Scientist: The target is eL30, a large ribosomal subunit protein from Thermoproteaceae. Our nanobody addresses a strand and its neighboring loops and helices.

Target: MSVSVDISRELQVAVTTGRVLVGYKSTKRSILAGQSKMVIIAANAPIAVKNDLEYYAKLAGVPIFIFPGSSLELGAAVRKPFKISAMSIIEPGQSEILKLVGHA

Starting binder: EVQLVESGGGLVQPGGSLTLSCAASGFTFISYEMAWYRQAPGKKRELVAGIFGNGVTNYMDSVKGRFTISRDNAKNSVYLQMNSLRAEDTAVYYCARLSPIIVPGRPREVSWGQGTLVTVSS

The predicted pose of the binder on its target:
Amino acid sequence: MSVSVDISRELQVAVTTGRVLVGYKSTKRSILAGQSKMVIIAANAPIAVKNDLEYYAKLAGVPIFIFPGSSLELGAAVRKPFKISAMSIIEPGQSEILKLVGHA
Amino acid sequence: EVQLVESGGGLVQPGGSLTLSCAASGFTFISYEMAWYRQAPGKKRELVAGIFGNGVTNYMDSVKGRFTISRDNAKNSVYLQMNSLRAEDTAVYYCARLSPIIVPGRPREVSWGQGTLVTVSS
């Protein structure tokens, strides 16, 4: 199974059938508000952003997925016309993205 | 059947150079962050350098400017070029595949190679 292909598809399903927030500030707010089910961080996210989100996600018990591509590629994967350094899954909808962190 | 096979370790004098190689198989190589860790006798295993499929790298402070991590996605291979070696770099070096998933309260999943010994001695 190709993890990278499955991830992009599942992110697209979450965007179209669920509820996601994009951007560092929105992602952080969703963690602090207890709304986030999962955080996605681009591979080239600024170190300060990555460290900040990891800190709060760990405190809030929110799993993180490090997207194996740039912020430009993450934006493209979810069909947005801008770079995305971080995003938050609020409701997965029909997406199976949360199974990545719940299989154990 | 993830397999990571390191090579290139050996005995080298201070100030010398070595290139470590890691051949990977059993997974979609480009999708994973790959890394080199090292473990000196009596010490905890520590991250030396990491590299994502898109070429983004990171290094521990003590090796910046001396070590270079690289990957060849067509050959499923990761390399560590080590220059200006010091006695403190003596360790077993491990190739690692890092899970992209970080779950609070669980150790991050890592697939390890068997390691290759680097000895820096005069």
């Amino acid at each position: 199974m190709s993890v990278s292909v499955d991830i992009s598809r599942e992110l697209q399903v979450a965007v179209t059938t669920g509820r996601v927030l994009v951007g560092y500030k929105s992602t952080k707010r969703s963690i602090l508000a207890g709304q986030s089910k999962m955080v996605i961080i681009a591979a080239n996210a600024p170190i300060a952003v990555k460290n900040d989100l990891e800190y709060y996600a760990k405190l809030a018990g929110v799993p993180i997925f490090i997207f194996p591509g740039s912020s430009l590629e993450l934006g493209a994967a979810v069909r947005k016309p801008f770079k995305i350094s971080a995003m938050s899954i609020i409701e997965p909808g029909q997406s199976e993205i949360l199974k990545l962190v719940g299989h154990a | 059947e993830v397999q990571l096979v390191e090579s290139g370790g050996g005995l080298v004098q201070p100030g010398g150079s070595l290139t470590l190689s890691c051949a990977a198989s059993g997974f979609t190589f480009i999708s994973y962050e790959m890394a080199w860790y090292r473990q000196a006798p009596g010490k905890k295993r520590e991250l030396v350098a990491g590299i994502f499929g898109n070429g983004v790298t990171n290094y521990m402070d003590s090796v910046k400017g001396r070590f270079t991590i690289s990957r060849d996605n067509a050959k499923n291979s990761v390399y560590l070029q080590m220059n200006s070696l010091r006695a403190e770099d003596t360790a077993v070096y491990y190739c690692a595949r890092l899970s992209p998933i970080i779950v609070p309260g669980r150790p991050r999943e890592v697939s390890w190679g068997q390691g290759t010994l680097v000895t820096v001695s005069s």

Colleague: Numbering is sequential along each chain. Binder CDR3 pairs with the target strand at Ile64 and Ile66, while CDR2 lies by target Ala43 and Asn44. All structures and effects come from computation, not experiment.

Scientist: With that as the baseline, take Ile102 to Thr and Arg106 to Tyr in CDR3. Ile102 makes a backbone hydrogen bond with target Ile64 and touches Ile66; Arg106 bonds to target Val101's backbone. Which way does affinity shift?

Colleague: Sharply downward, in the prediction. No reliable pose emerges, though losing hydrophobic contact with the strand may contribute.

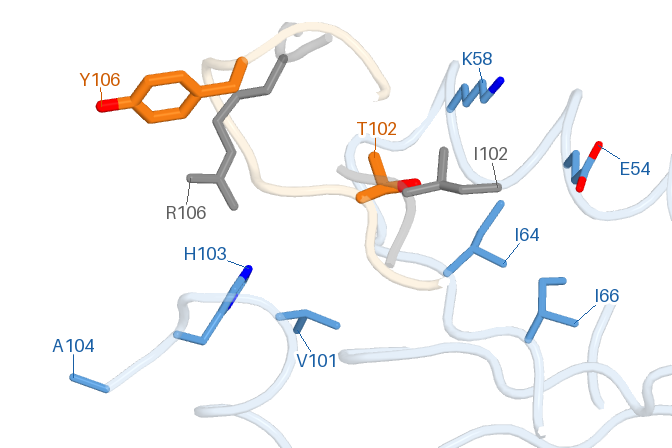
Ile102 to Thr and Arg106 to Tyr near target Ile66 and Val101, with old side chains gray, new ones orange and target residues blue. These views use one predicted model apiece and draw its polar contacts as dashes; some don't hold up in repeat predictions, and the text doesn't count them.

Scientist: Is binding preserved with Tyr32 to Phe in CDR1 and Phe52 to Leu in CDR2? Tyr32 has no stable contact; Phe52 rests on target Ala43 and Ile66.

Colleague: No, predicted binding is reduced. The placement is uncertain, but leucine may cover that patch less well than a ring.

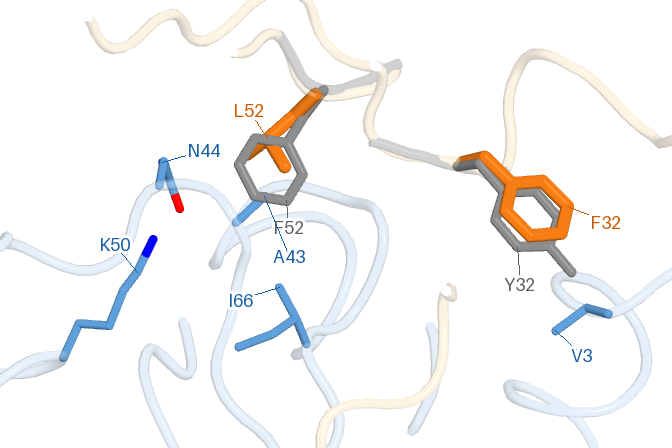
Phe52 to Leu and Tyr32 to Phe, overlaid on the baseline pose, with target Val3, Ala43 and Ile66.

Scientist: Do Pro100 to Ser and Pro104 to Leu make a stronger partner? Pro100 touches target Phe65 and Ile66, pairing backbones with the latter; Pro104 meets target Lys58 and Gly61 through Pro63.

Colleague: No, a much weaker one is predicted, without a settled pose. The prolines may hold CDR3 in shape.

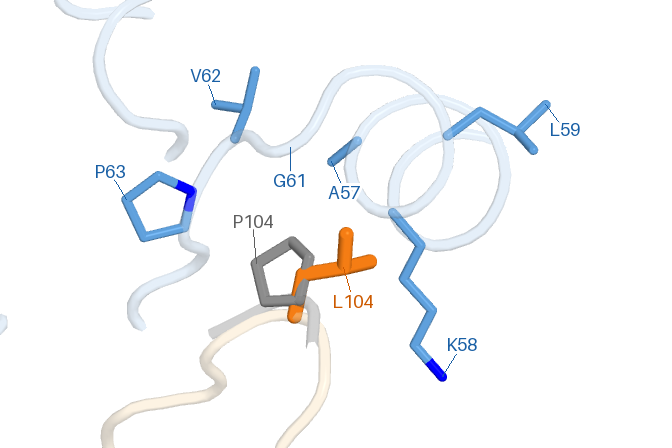
Pro104 to Leu near target Lys58 and Pro63.

Scientist: Where does affinity go with Phe52 to Tyr and Ile102 to Asn? Both original residues touch target Ile66.

Colleague: It is expected to fall steeply. Contacts are unresolved, but both mutations add polarity beside a hydrophobic residue, possibly at a cost.

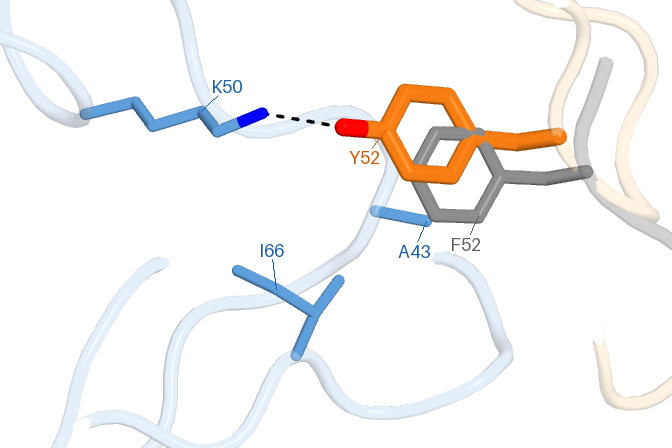
Phe52 to Tyr near target Ala43 and Ile66.

Scientist: Does binding hold with Ser31 to Arg and Arg106 to Tyr? Ser31, in CDR1, grazes target Pro68; Arg106 bonds to target Val101.

Colleague: No, computed binding declines. Losing the Arg106 bond could matter, but there is no dependable pose to check.

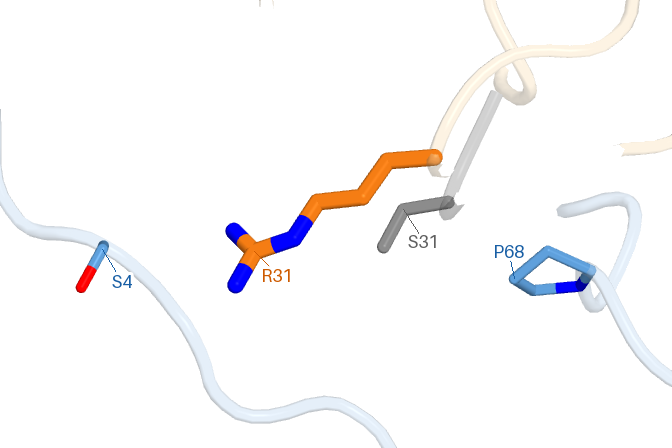
Ser31 to Arg near target Ser4 and Pro68.

Scientist: Would Ile102 to Arg and Arg106 to Ser give a stronger partner? They replace contacts with target Ile66 and Val101.

Colleague: No, a far weaker one in the model, with no clear placement. Arginine's charge may suit the hydrophobic strand poorly.

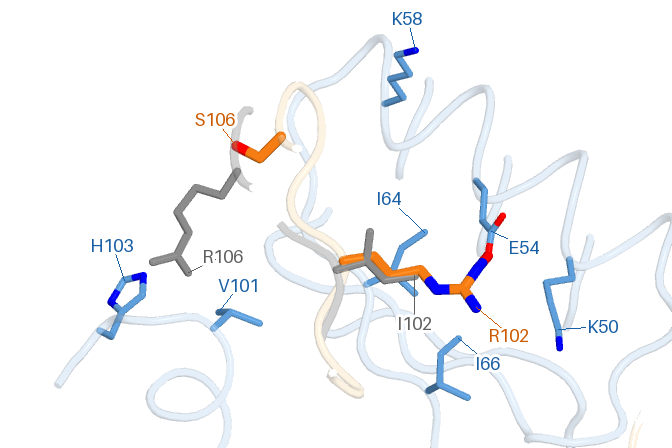
Ile102 to Arg and Arg106 to Ser near target Glu54, Ile66 and Val101.

Scientist: Predict the shift for Ile102 to Thr with Arg108 to Gly. Ile102 lies against target Ile66, which Arg108 only brushes.

Colleague: Downward; predicted affinity drops greatly, and the pose is unclear. Both designs with Thr102 fare badly, though neither isolates it.

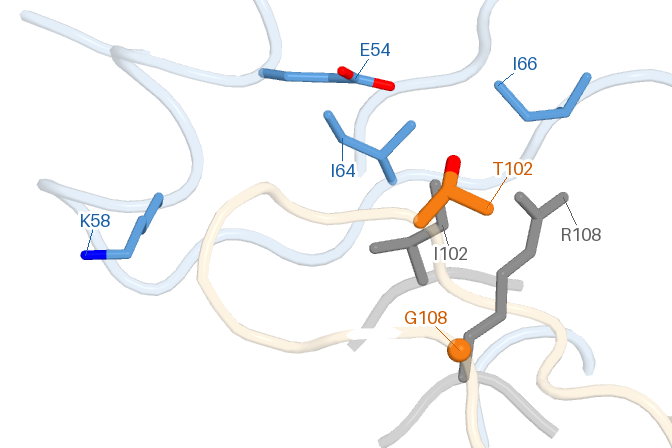
Ile102 to Thr and Arg108 to Gly near target Ile64 and Ile66.

Scientist: Is binding preserved with Leu98 to Ile and Ile102 to Tyr? Leu98, in CDR3, has no lasting contact; Ile102 sits on the target strand.

Colleague: No, modelled binding is greatly reduced. Without a trustworthy pose, contacts cannot explain why.

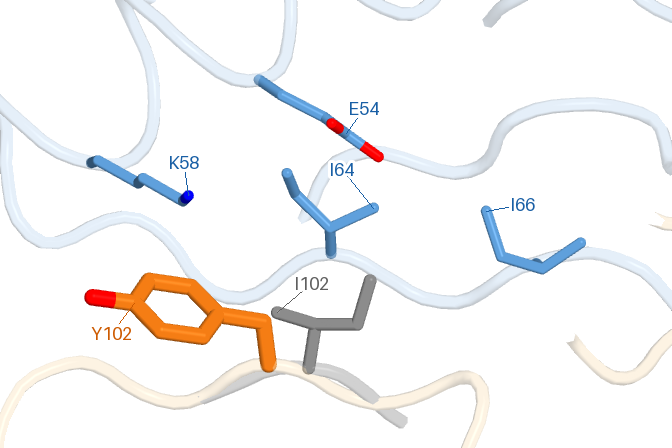
Ile102 to Tyr near target Glu54 and Ile66.

Scientist: Could Ile101 to Phe with Pro104 to Leu make a stronger partner? Ile101 nestles among target Phe65, Leu100 and Val101; Pro104 lies by target Lys58 and Pro63.

Colleague: No, a much weaker one is expected. No pose is convincing; the ring may crowd its niche, or the loop may need proline.

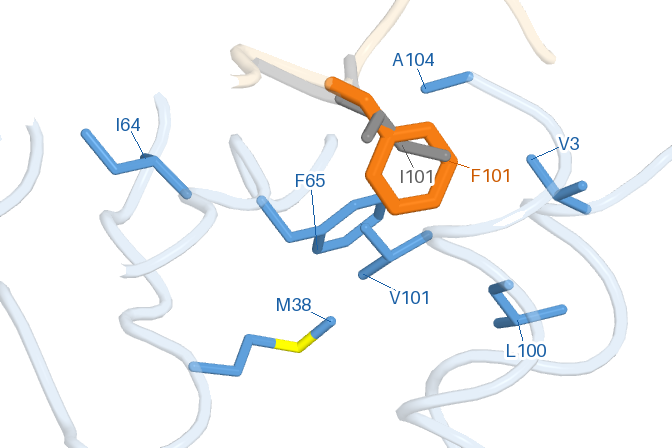
Ile101 to Phe near target Phe65, Leu100 and Val101.

Scientist: Which direction for Ile102 to Tyr with Val103 to Tyr? The original side chains touch target Ile66 and Val101, respectively.

Colleague: Upward; predicted affinity rises, and this becomes the baseline. The pose shifts. Tyr102 keeps the backbone pairing, covers target Ile64 and Ile66, and hydrogen-bonds to target Glu54. Tyr103 adds target Gly61 through Pro63, while binder Pro104 moves toward the helix at target Ala57. Since Tyr102 fares badly alongside Ile98, its value seems to depend on context.

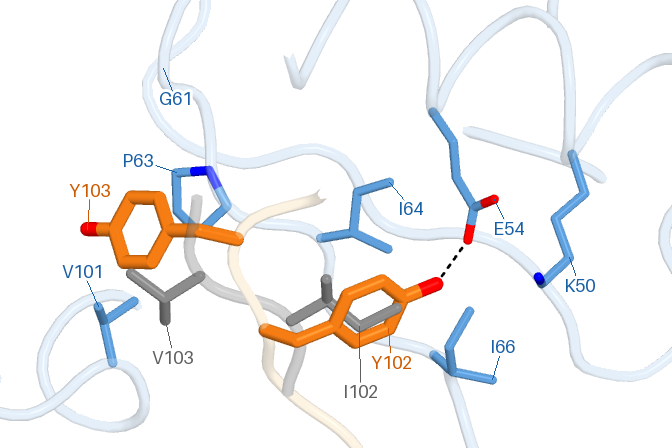
Ile102 to Tyr and Val103 to Tyr near target Glu54, Pro63 and Ile66.

Scientist: Does binding hold with Asn54 to Ser in CDR2 and Tyr102 to Val? The current residues hydrogen-bond to target Glu73 and Glu54, respectively.

Colleague: No, it is predicted to weaken. In a shifted pose, Ser54 bonds to target Pro68's backbone, and Val102 retains only its backbone pairing. Valine is probably too short to replace the ring.

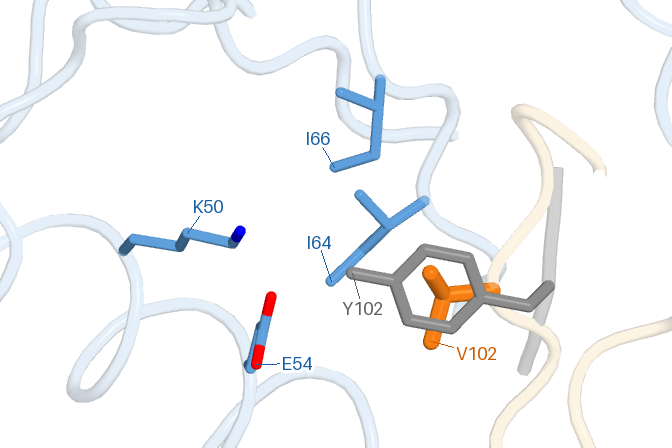
Tyr102 to Val near target Glu54 and Ile64.

Scientist: Do Pro100 to Ser and Pro104 to Arg give a stronger partner? Pro100 meets target Phe65 and Ile66; Pro104 now touches target Glu54, Ala57, Lys58 and Ile64.

Colleague: No, a far weaker one is predicted, with uncertain placement. Again, lost loop rigidity is plausible.

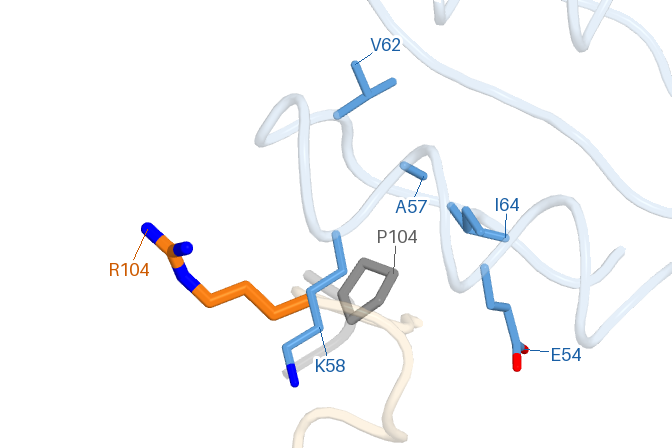
Pro104 to Arg near target Glu54, Ala57 and Lys58.

Scientist: How does affinity move with Tyr32 to Glu and Tyr103 to Phe? Tyr32 skims target Ser2 and Val3; Tyr103 covers target Gly61 through Pro63 and Val101.

Colleague: Downward, by the computation. Glu32 has no stable contact, and Phe103 keeps the same neighbors, so contacts explain little.

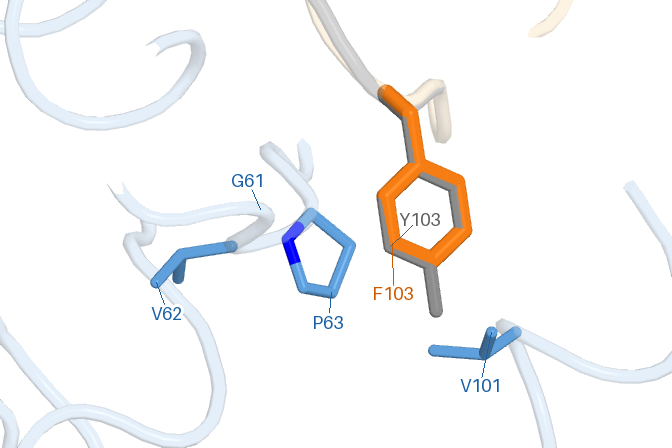
Tyr103 to Phe near target Pro63 and Val101.

Scientist: Is binding preserved with Tyr102 to Phe and Tyr103 to Trp? Tyr102 bonds to target Glu54; Tyr103 lies along the target's Gly61 loop.

Colleague: No, predicted binding falls. Phe102 keeps the packing but lacks the hydroxyl for that bond. Trp103 trades target Gly61 and Val62 for Ala104. Either loss could be responsible.

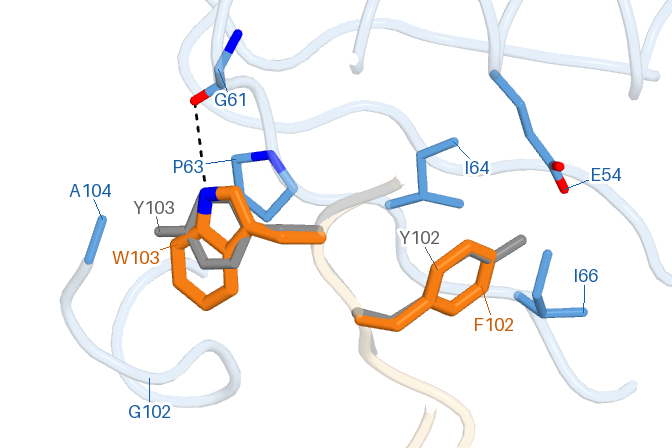
Tyr102 to Phe and Tyr103 to Trp near target Glu54, Pro63 and Ala104.

Scientist: Could you check whether Asn54 to Leu and Asn58 to Gln, both in CDR2, make a stronger partner? Asn54 bonds to target Glu73; Asn58 has no regular contact.

Colleague: Yes, a much stronger one is predicted, and it becomes the baseline. Leu54 lies against target Pro68, Gly69 and Glu73, pairing backbones with Pro68. Binder Ser31, Phe52 and Val56 gain contacts with target Val3, Pro68 and Ser70, respectively. Gln58 merely grazes target Ala43. CDR2 seems better seated, though neither mutation is tested alone.

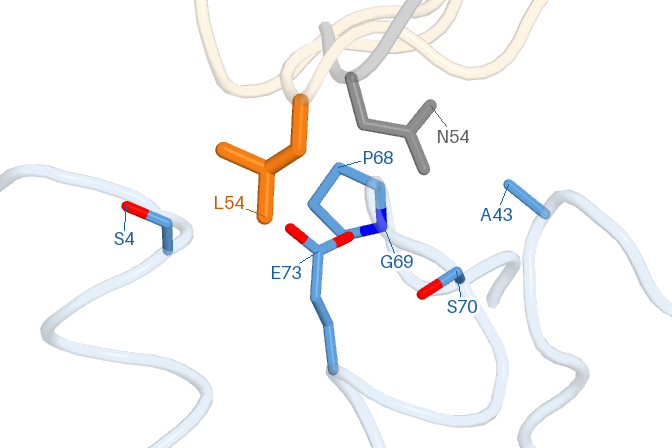
Asn54 to Leu near target Pro68, Gly69 and Glu73.

Scientist: Predict the direction for Phe52 to Val and Leu54 to Asn. Phe52 spans target Ala43, Ile66 and Pro68; Leu54 holds the target's Pro68 loop.

Colleague: Steeply downward, the model says. Val52 reaches only target Ala43. Asn54 touches target Gly69 and bonds to Glu73, but loses the backbone pairing. Releasing target Pro68 at both positions probably hurts.

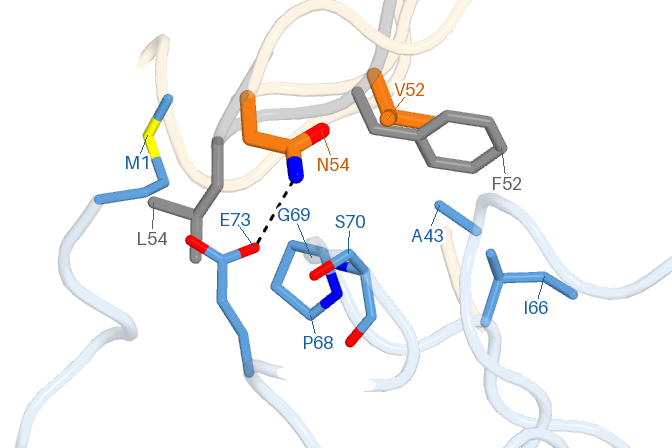
Phe52 to Val and Leu54 to Asn near target Ala43, Pro68 and Glu73.

Scientist: Does binding hold with Gly53 to Lys and Tyr103 to Trp? Gly53 brushes target Pro68; Tyr103 covers target Gly61 through Pro63.

Colleague: No, computed binding drops sharply. Trp103 keeps those contacts, and Lys53 forms a salt bridge with target Glu73. But binder Leu54 loses target Pro68, and binder Arg108 approaches the like-charged target Lys50. Replacing glycine may unseat CDR2.

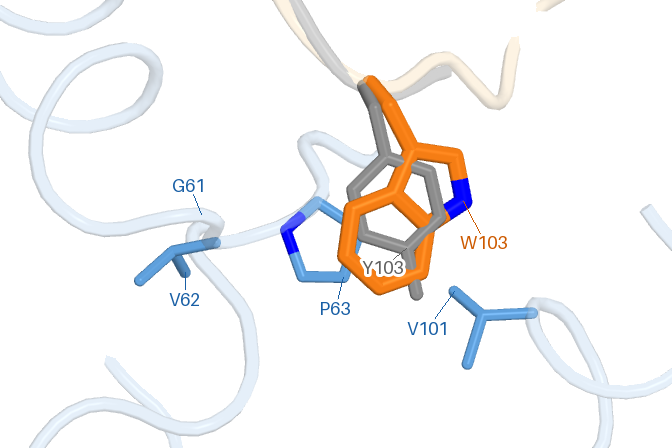
Tyr103 to Trp near target Gly61, Val62 and Pro63.

Scientist: Would Val56 to Asn and Gly105 to Gln give a stronger partner? Val56 touches target Ala43, Asn44 and Ser70; Gly105 just reaches target Lys58.

Colleague: No, a weaker one is expected. Gln105 rests on target Lys58, but Asn56 retains only target Ala43, and binder Pro104 leaves target Glu54. The lost packing apparently outweighs the gain.

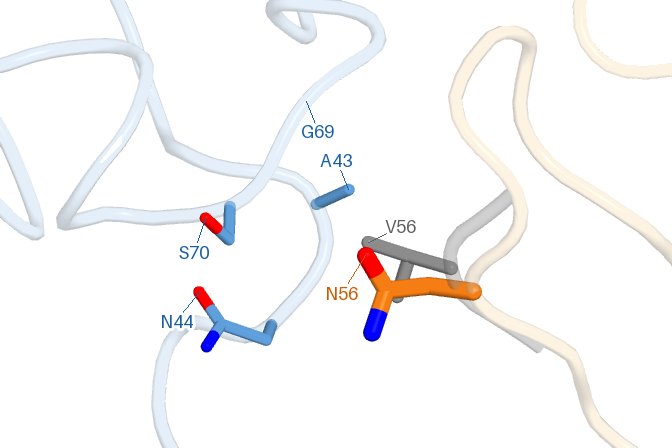
Val56 to Asn near target Ala43, Asn44 and Ser70.

Scientist: Which way with Thr28 to Ile and Pro100 to Val? Thr28, in CDR1, skims target Val3; Pro100 touches target Phe65 and pairs with Ile66.

Colleague: Downward; predicted affinity drops. Ile28 grazes target Ser4, and Val100 keeps both interactions. Contacts offer no clear cause, though proline's rigidity may matter.

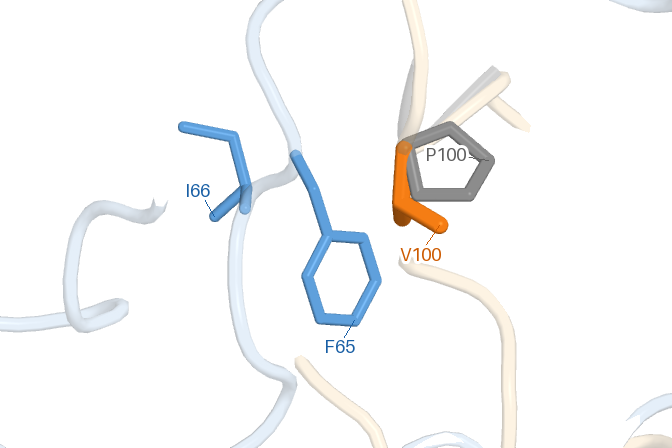
Pro100 to Val near target Phe65 and Ile66.

Scientist: Which design is best overall?

Colleague: The one carrying Asn54 to Leu, Asn58 to Gln, Ile102 to Tyr and Val103 to Tyr. It is predicted to bind far better than the start, with a confidently modelled interface.

Final binder: EVQLVESGGGLVQPGGSLTLSCAASGFTFISYEMAWYRQAPGKKRELVAGIFGLGVTQYMDSVKGRFTISRDNAKNSVYLQMNSLRAEDTAVYYCARLSPIYYPGRPREVSWGQGTLVTVSS

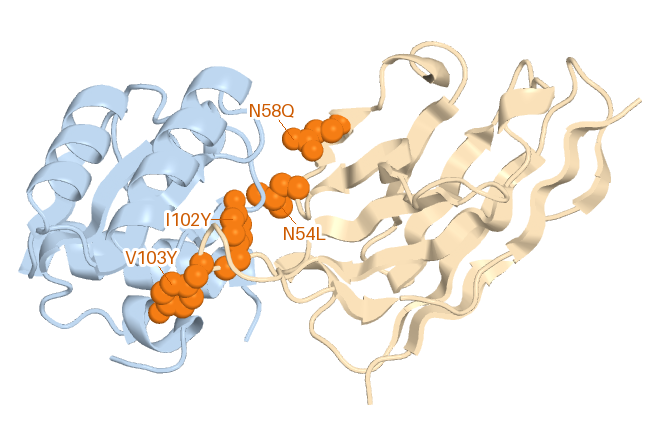
The final complex, with the target pale blue, the binder pale orange and mutated side chains as orange spheres.

Scientist: So what does this target want from a binder?

Colleague: The predictions favor a CDR3 that pairs backbones with target Ile64 and Ile66, framed by binder Pro100 and Pro104. Between them, they favor aliphatic Ile101 beside target Phe65, Tyr102 with its hydroxyl reaching target Glu54, and Tyr103 over target Pro63. In CDR2, they favor aromatic Phe52, tiny Gly53 and hydrophobic Leu54 and Val56 against the target's Ala43 and Pro68 loops.

They disfavor replacing the prolines, shrinking binder positions 52 or 102, swapping the two tyrosines for other aromatics, or gaining a salt bridge at the expense of backbone pairing. Because the mutations come in pairs, each single-position preference remains an inference.